How do you grip a protein surface where acids and bases sit side by side, among short side chains and exposed backbone? A binder has to pay for the water it displaces, and a charge that suits one neighbor may repel the next. That is the problem posed by this site on a DUF2850 domain-containing protein from Pseudomonadota.

Here is the target: MIKKQSGNASSQFLLWLLVLVNTAGIAYYYYNTEIKAKQIPNLVGTWSGVNLTVSDEKGYKTWDDKTVTITEQQDRRFRGTFTYADGTKNFFGVIYPDNKSFTWVSTPSHGFVHGRILDDNTIGTCYVETWEHATAGCATLSRQK

And here is our starting antibody Fv: VH: QVQLQESGPGLVKPSETLSLTCTVSGFSVSDYHLHWVRQAPGKGLEWLGVITTGGTAKYNTPFTSRLTISVDTSKNQFSLKLSSVTAADTAVYYCARLSDEAFVHWGQGTLVTVSS VL: EIVLTQSPDFQSVTPKEKVTITCRASQSVTSNLHWYQQKPDQSPKLLIKHVDVLASGIPSRFSGSGSGTDFTLTINSLEAEDAATYYCQQLRITTATFGQGTKLEIK

In silico complex, binder last:
């Protein structure tokens, strides 16, 4: 009776299949590690959108065209400016370790912004101030070209 | 506390250049757009122009050929020069700054008389 | 260019009366329409910002209203100290225009 080669070929095929699956798994893990090294979002750019506020002084208001420019980012730390009718304010912010949220403070100001990174071209920001007039407001800002 | 103070000669001869300086305190001239407004005797307020934080000046149309607004960040000052003056340029000159989009902060004003 | 035209140019009024001053814009303006009071030999003083918001320290007898091209400053129960010239002013980005002024005298 001729020795059946199918058992040995099946075992070698199974071994090569396991090697391919492990190699693909290692390659996928390495690729994900490289992607994760780039996970810190880059917020540099100009962002604009409509701002909706409520305050003790002015009540409910809608403000056109909140525009901010993030000019520089080093790791999770960033800075920028925003220009409005009176002038320009500087702000300084950080991206949270989760890579999904951020906060910034501006000068001169008595408040701060908390925000979320919604996608590559969209951030949500909420401003709060307690003195001299209590104010809260949020804007969805889109990246400008 | 925010303060603005105009300074310069109170008398200028016709055809010469009117030159005024506004010295500010309580804020940096680099952070705010800075305005000049004048008022001829017995007349209304006339906006002259602005120097923006980016260093670009914008002027009211009648003054575009004669008016220069500039800023000196090292001295925390901004200035007005109006060339080729006539008696029609006799006015009280104010430097002013916005707060919450309105002219909240004004200098005390300085009278400049154009006379021979 | 936006032109602001006030009415009346001059008004003589009795104390305690209600006074209405109008400001008409040559084009529609947003909420960046403000009102100022100027007394003789003084710098202008902000009364009303953003059409209807009372500035800090301004008495409640002053009020503002309007939209589009038509705006109104109202003084309820005029006081002797309200004798002054009143200006409307609009802001367009960083450029400004003043109305010609309305002078109030007290009888």
């Amino acid at each position: 009776m001729i020795k059946k080669q199918s058992g040995n070929a099946s075992s070698q095929f199974l071994l090569w299949l396991l090697v391919l699956v492990n190699t693909a798994g290692i390659a996928y893990y390495y690729y994900n590690t490289e992607i994760k090294a780039k996970q810190i979002p880059n917020l540099v750019g100009t962002w604009s959108g409509v701002n909706l506020t409520v305050s003790d002084e002015k009540g409910y208001k809608t403000w056109d065209d909140k525009t901010v420019t993030i000019t520089e980012q080093q790791d999770r730390r960033f800075r920028g400016t925003f220009t409005y009718a009176d002038g320009t304010k500087n702000f300084f912010g950080v991206i949270y370790p989760d890579n999904k949220s951020f906060t910034w403070v501006s000068t001169p100001s008595h408040g701060f912004v908390h925000g979320r990174i919604l996608d590559d071209n969209t951030i949500g920001t909420c401003y709060v101030e307690t003195w001299e007039h209590a104010t809260a407001g949020c804007a969805t800002l889109s990246r400008q070209k | 506390q925010v303060q603005l103070q105009e300074s310069g000669p109170g008398l200028v001869k016709p055809s010469e250049t009117l030159s005024l300086t506004c010295t500010v305190s309580g804020f940096s001239v680099s952070d705010y757009h800075l305005h000049w407004v004048r008022q001829a005797p017995g007349k209304g307020l006339e906006w002259l122009g602005v120097i923006t934080t980016g260093g670009t000046a914008k002027y009211n149309t009648p003054f575009t050929s004669r008016l220069t607004i500039s800023v000196d960040t090292s001295k925390n000052q901004f200035s007005l020069k109006l060339s080729s003056v006539t008696a029609a340029d006799t006015a009280v000159y104010y430097c002013a700054r916005l707060s919450d989009e309105a002219f909240v902060h004004w200098g005390q004003g300085t009278l400049v008389t154009v006379s021979s | 260019e936006i032109v602001l035209t006030q009415s009346p140019d001059f008004q003589s009024v009795t104390p305690k009366e209600k006074v209405t001053i109008t400001c008409r814009a040559s084009q529609s303006v947003t909420s960046n329409l403000h009102w100022y009071q100027q007394k003789p030999d003084q710098s202008p003083k902000l009364l009303i910002k953003h059409v209807d918001v009372l500035a800090s320290g301004i008495p409640s007898r002053f009020s503002g209203s309007g939209s589009g091209t038509d705006f109104t400053l109202t003084i309820n129960s005029l006081e002797a100290e309200d004798a002054a010239t009143y200006y409307c002013q609009q802001l367009r980005i960083t450029t400004a225009t003043f109305g010609q002024g309305t002078k109030l005298e007290i009888k």

Binder residues carry HC or LC for the heavy or light chain, numbered sequentially along each, and residues without a prefix are the target's. Every structure and outcome you will meet is computed, and none has been measured. We compare each round with the best design so far, which we call the reference.

## Round 1: HC 31 and 53

With the start as our baseline, HC D31E/T53D raises predicted affinity. HC D53 keeps threonine's hydrogen bond to T88 and adds one to that residue's backbone, while HC E31 gives up a backbone bond to T88 and only grazes G87. We cannot divide the credit, and both replacements enter the reference.

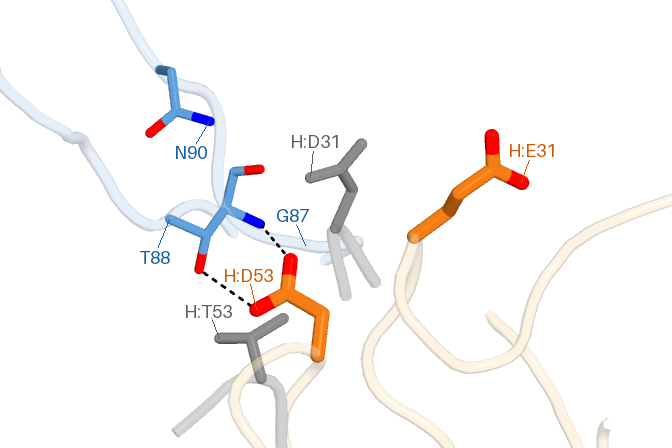
HC D31E/T53D near target G87, T88 and N90, with old side chains in gray, new ones in orange and target residues in blue. Here and below, any dashes link polar atoms that lie close in one sampled model; the description keeps to bonds found in a majority of the models.

## Round 2: HC 33 and LC 93

HC H33K/LC I93R weakens predicted binding. The lysine trades packing against G87 for a hydrogen bond to its backbone, and the arginine merely brushes D65. Burying more charge may be costly, but either replacement could be responsible.

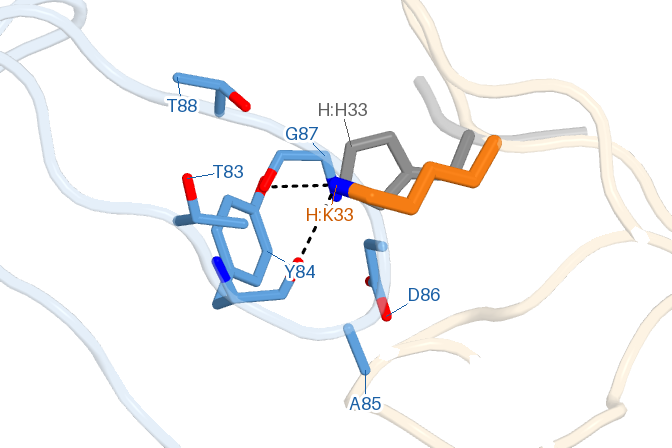
HC H33K beside target residues T83 through T88.

## Round 3: HC 53

The computed verdict on HC D53S is reduced binding. Serine keeps one hydrogen bond to T88, but loses the bond to its backbone and the packing against G87 and T88. Aspartate's longer reach and second oxygen probably matter here, and we keep it.

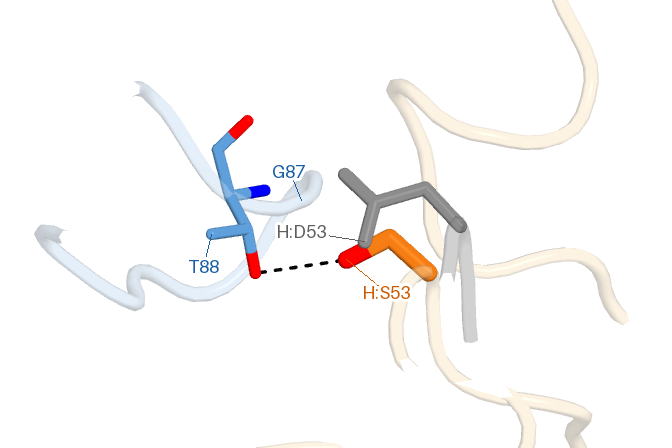
HC D53S beside target G87 and T88.

## Round 4: LC 30 and 32

Against the reference, LC T30Y/N32G sharply lowers predicted affinity. Beforehand, LC T30 rests against D64 and LC N32 skims W63. The variant cannot be placed reliably on the target, so crowding by tyrosine or loosening by glycine remains a guess.

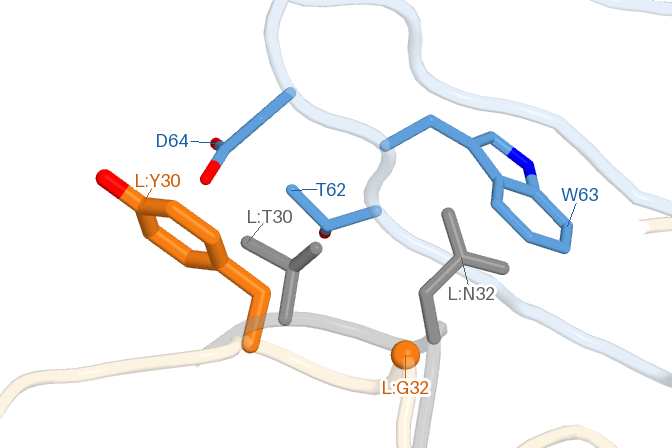
LC T30Y/N32G laid onto the reference pose, near target T62, W63 and D64.

## Round 5: LC 31

LC S31W leaves predicted binding about unchanged. Like serine, tryptophan lies against K61 and W63 and hydrogen-bonds to the T62 backbone, though some contacts elsewhere disappear. The big ring seems to buy nothing overall, and serine stays.

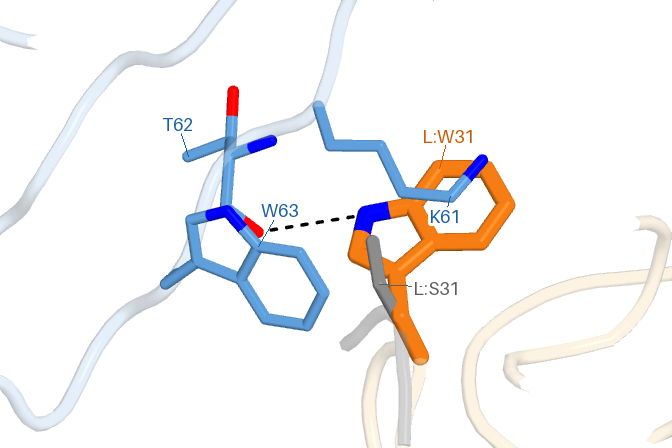
LC S31W beside target K61, T62 and W63.

## Round 6: HC 32 and 53

For HC Y32A/D53Y, the modelled verdict is greatly reduced binding. Alanine hardly reaches D86, where the HC Y32 ring used to sit, and the new HC Y53 touches G87 but makes neither hydrogen bond to T88. Both losses plausibly contribute.

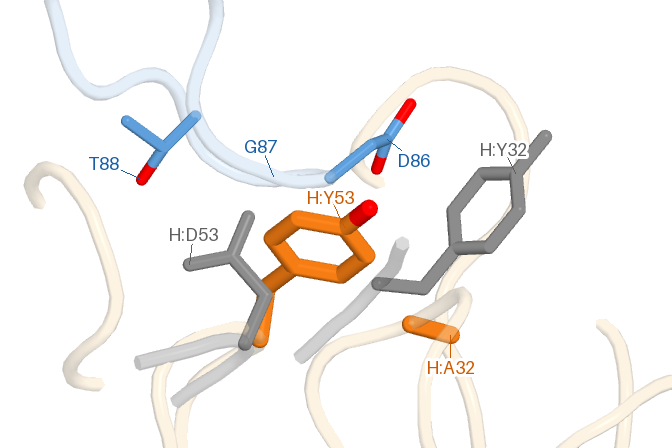
HC Y32A/D53Y beside target D86, G87 and T88.

## Round 7: LC 30 and 52

Relative to the reference, LC T30H/D52S cuts predicted affinity steeply. We replace a threonine that contacts D64 and an aspartate that forms a salt bridge with K61. Neutral serine cannot supply that charge pairing, but with no dependable structure for the variant, the cause stays open.

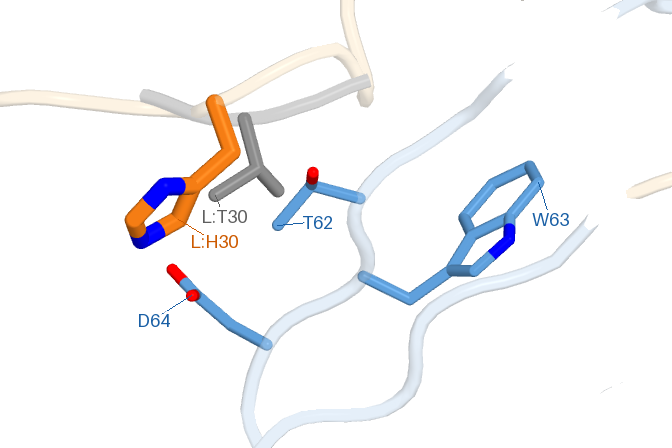
LC T30H laid onto the reference pose, near target T62, W63 and D64.

## Round 8: LC 53

LC V53L is predicted to weaken binding. Leucine leans on K58 just as valine does, and new contacts even appear elsewhere. The contacts don't explain this one, and our reference is still the design from round 1.

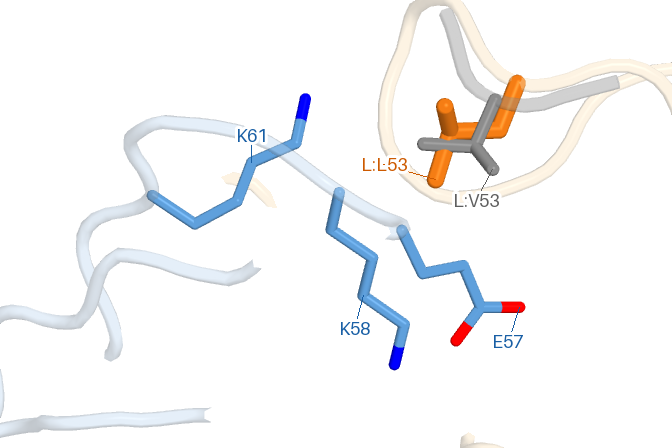
LC V53L near target E57, K58 and K61.

## Round 9: HC 33

The computed verdict on HC H33F is improved binding. Phenylalanine gives up histidine's hydrogen bond to the Y84 backbone, keeps the main-chain bond with D86, and extends its packing from D86 and G87 to T83 and A85. Nearby, HC E101 gains a salt bridge with K66, although it also approaches the acidic D65.

A nonpolar ring may cover these small residues better than a polar one, and it is easier to strip of water. We carry HC F33 forward.

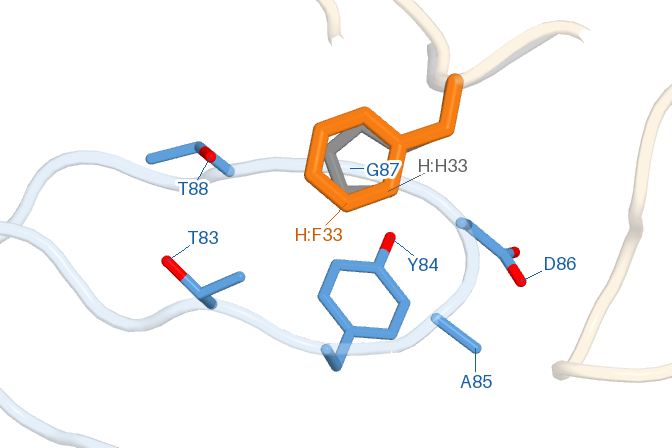
HC H33F beside target residues T83 through T88.

## Round 10: LC 31

Compared with the new reference, LC S31F lowers predicted affinity. The ring lies along K61, T62 and W63, but serine's hydrogen bonds to the T62 backbone vanish, as does the salt bridge from HC E101 to K66. Recall that tryptophan kept a T62 bond and was tolerated in the earlier reference, so lost bonding seems a likelier cause than size alone.

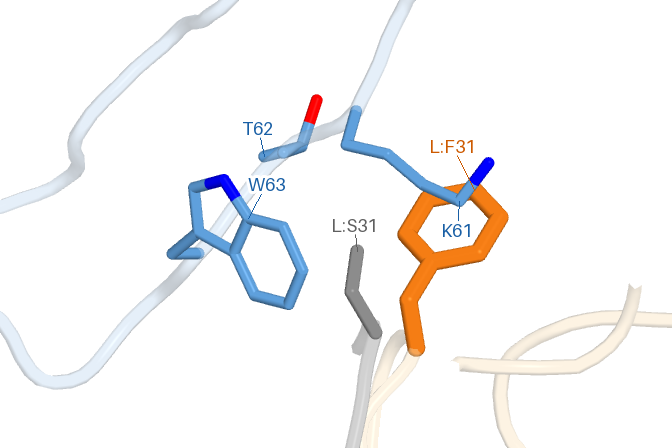
LC S31F beside target K61, T62 and W63.

## Round 11: HC 101 and LC 92

HC E101H/LC R92H greatly weakens modelled binding. HC H101 picks up contact with W63 and a hydrogen bond to D65, but loses the K66 salt bridge and the packing against Y84. At LC 92, a faint touch on D65 fades. We might suspect the salt bridge, though neither replacement is tested alone.

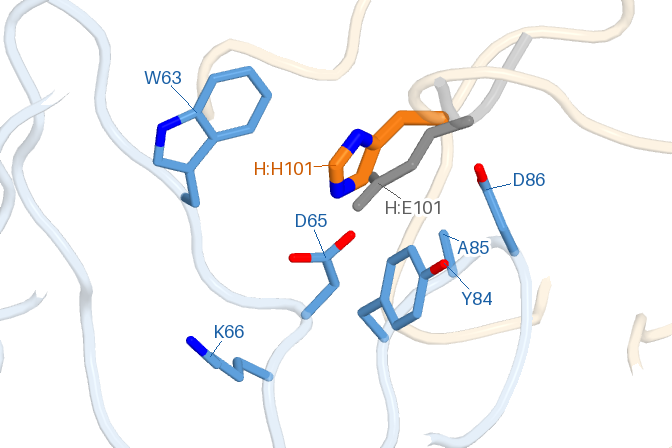
HC E101H among target W63, D65, K66, Y84, A85 and D86.

## Round 12: HC 98

For HC L98H, the predicted verdict is much reduced binding. Leucine contacts both A85 and D86, whereas histidine keeps only A85. Notice that HC F33 also loses its packing and backbone bond with D86. The polar ring seems to disturb how this target loop is seated.

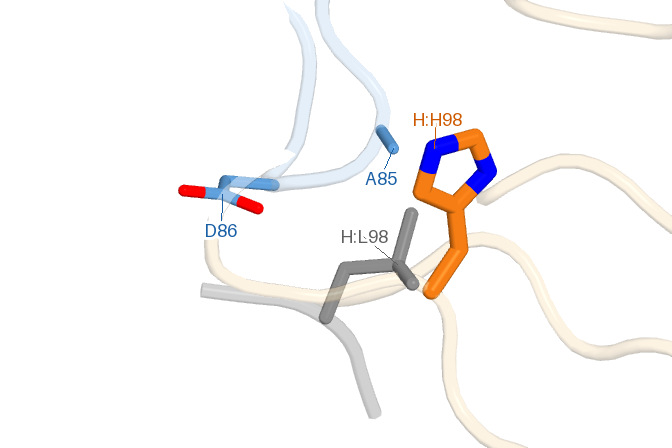
HC L98H beside target A85 and D86.

## Round 13: HC 98

With the reference as our baseline, HC L98P raises predicted affinity. Proline lets go of A85 but stays against D86, and LC R92 now settles onto D65. Taken with the histidine result, this suggests that D86 is the more important partner here. Proline may also stiffen its loop in a useful shape, which contacts alone cannot show. HC P98 joins the reference.

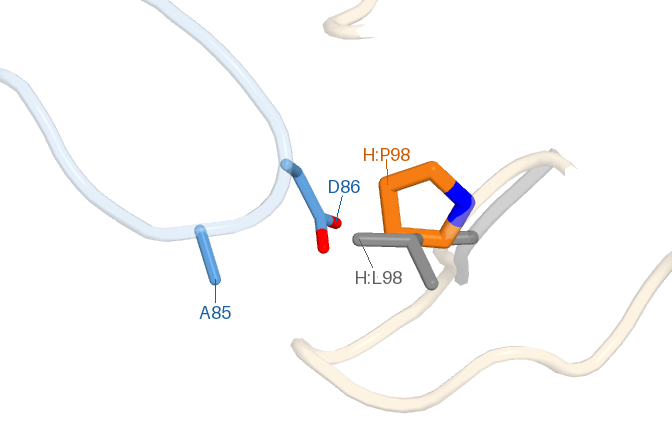
HC L98P beside target A85 and D86.

## Round 14: HC 33 and LC 52

HC F33K/LC D52W is expected to weaken binding severely. It removes both the ring covering T83, D86 and G87 and the acid paired with K61. No trustworthy placement emerges, so we cannot say what the new side chains do.

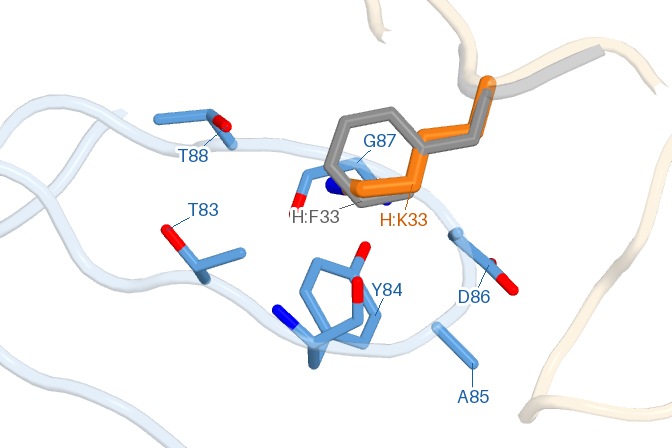
HC F33K laid onto the reference pose, beside target T83 through T88.

## Round 15: HC 98 and LC 31

The computed verdict on HC P98L/LC S31D is greatly reduced binding. Leucine regains A85, but we have already seen it fare worse than proline. LC D31 loses serine's contact with W63 and its main-chain pairing with T62, while keeping another bond to that backbone. These losses may add to the cost.

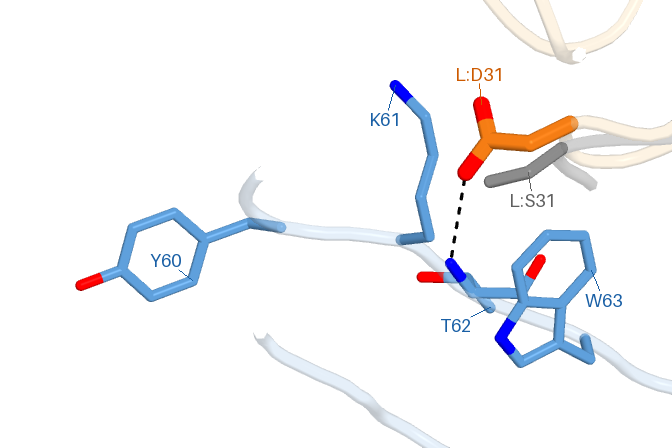
LC S31D beside target Y60, K61, T62 and W63.

## Round 16: HC 33 and LC 31

Set against the reference, HC F33I/LC S31K lowers predicted affinity by a wide margin. A branched side chain replaces the flat ring over D86 and G87, and a long cation replaces the serine beside K61. Poor fit and repulsion are both plausible, but the modelled complex is too uncertain to tell.

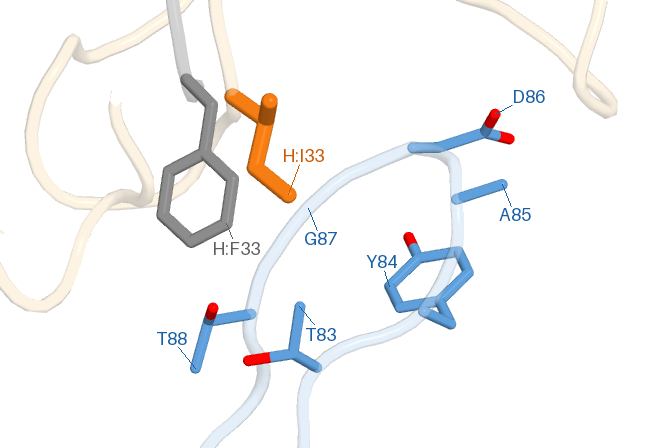
HC F33I laid onto the reference pose, beside target T83 through T88.

## What the site asks for

The best design overall is the reference from round 13, carrying HC D31E/H33F/T53D/L98P and an unchanged light chain. It is predicted to bind far better than the start.

Here is its sequence: VH: QVQLQESGPGLVKPSETLSLTCTVSGFSVSEYFLHWVRQAPGKGLEWLGVITDGGTAKYNTPFTSRLTISVDTSKNQFSLKLSSVTAADTAVYYCARPSDEAFVHWGQGTLVTVSS VL: EIVLTQSPDFQSVTPKEKVTITCRASQSVTSNLHWYQQKPDQSPKLLIKHVDVLASGIPSRFSGSGSGTDFTLTINSLEAEDAATYYCQQLRITTATFGQGTKLEIK

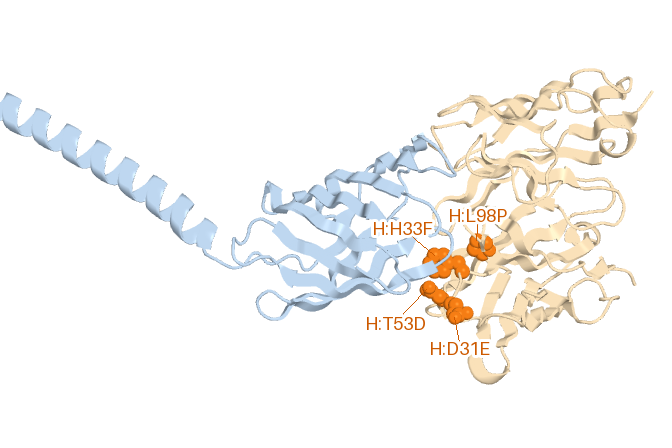
The whole final complex, with the target in pale blue, the binder in pale orange and side chains that differ from the start as orange spheres.

So what should you take away? The predictions favor a heavy chain that closes around the target's D86 loop, with a nonpolar aromatic ring at HC 33, proline at HC 98, and aspartate at HC 53 to hydrogen-bond with T88. Single replacements support each of these. On the light chain, they favor valine at LC 53 against K58, and a residue such as serine at LC 31 that preserves hydrogen bonding to the T62 backbone.

Paired replacements suggest, less firmly, keeping HC Y32 against D86, LC T30 against D64, and the acids HC E101 and LC D52 opposite K66 and K61. Every variant with lysine at HC 33 also fares worse, though always alongside another change. The clearest things to avoid, on these predictions, are histidine at HC 98, serine at HC 53, leucine at LC 53 and phenylalanine at LC 31.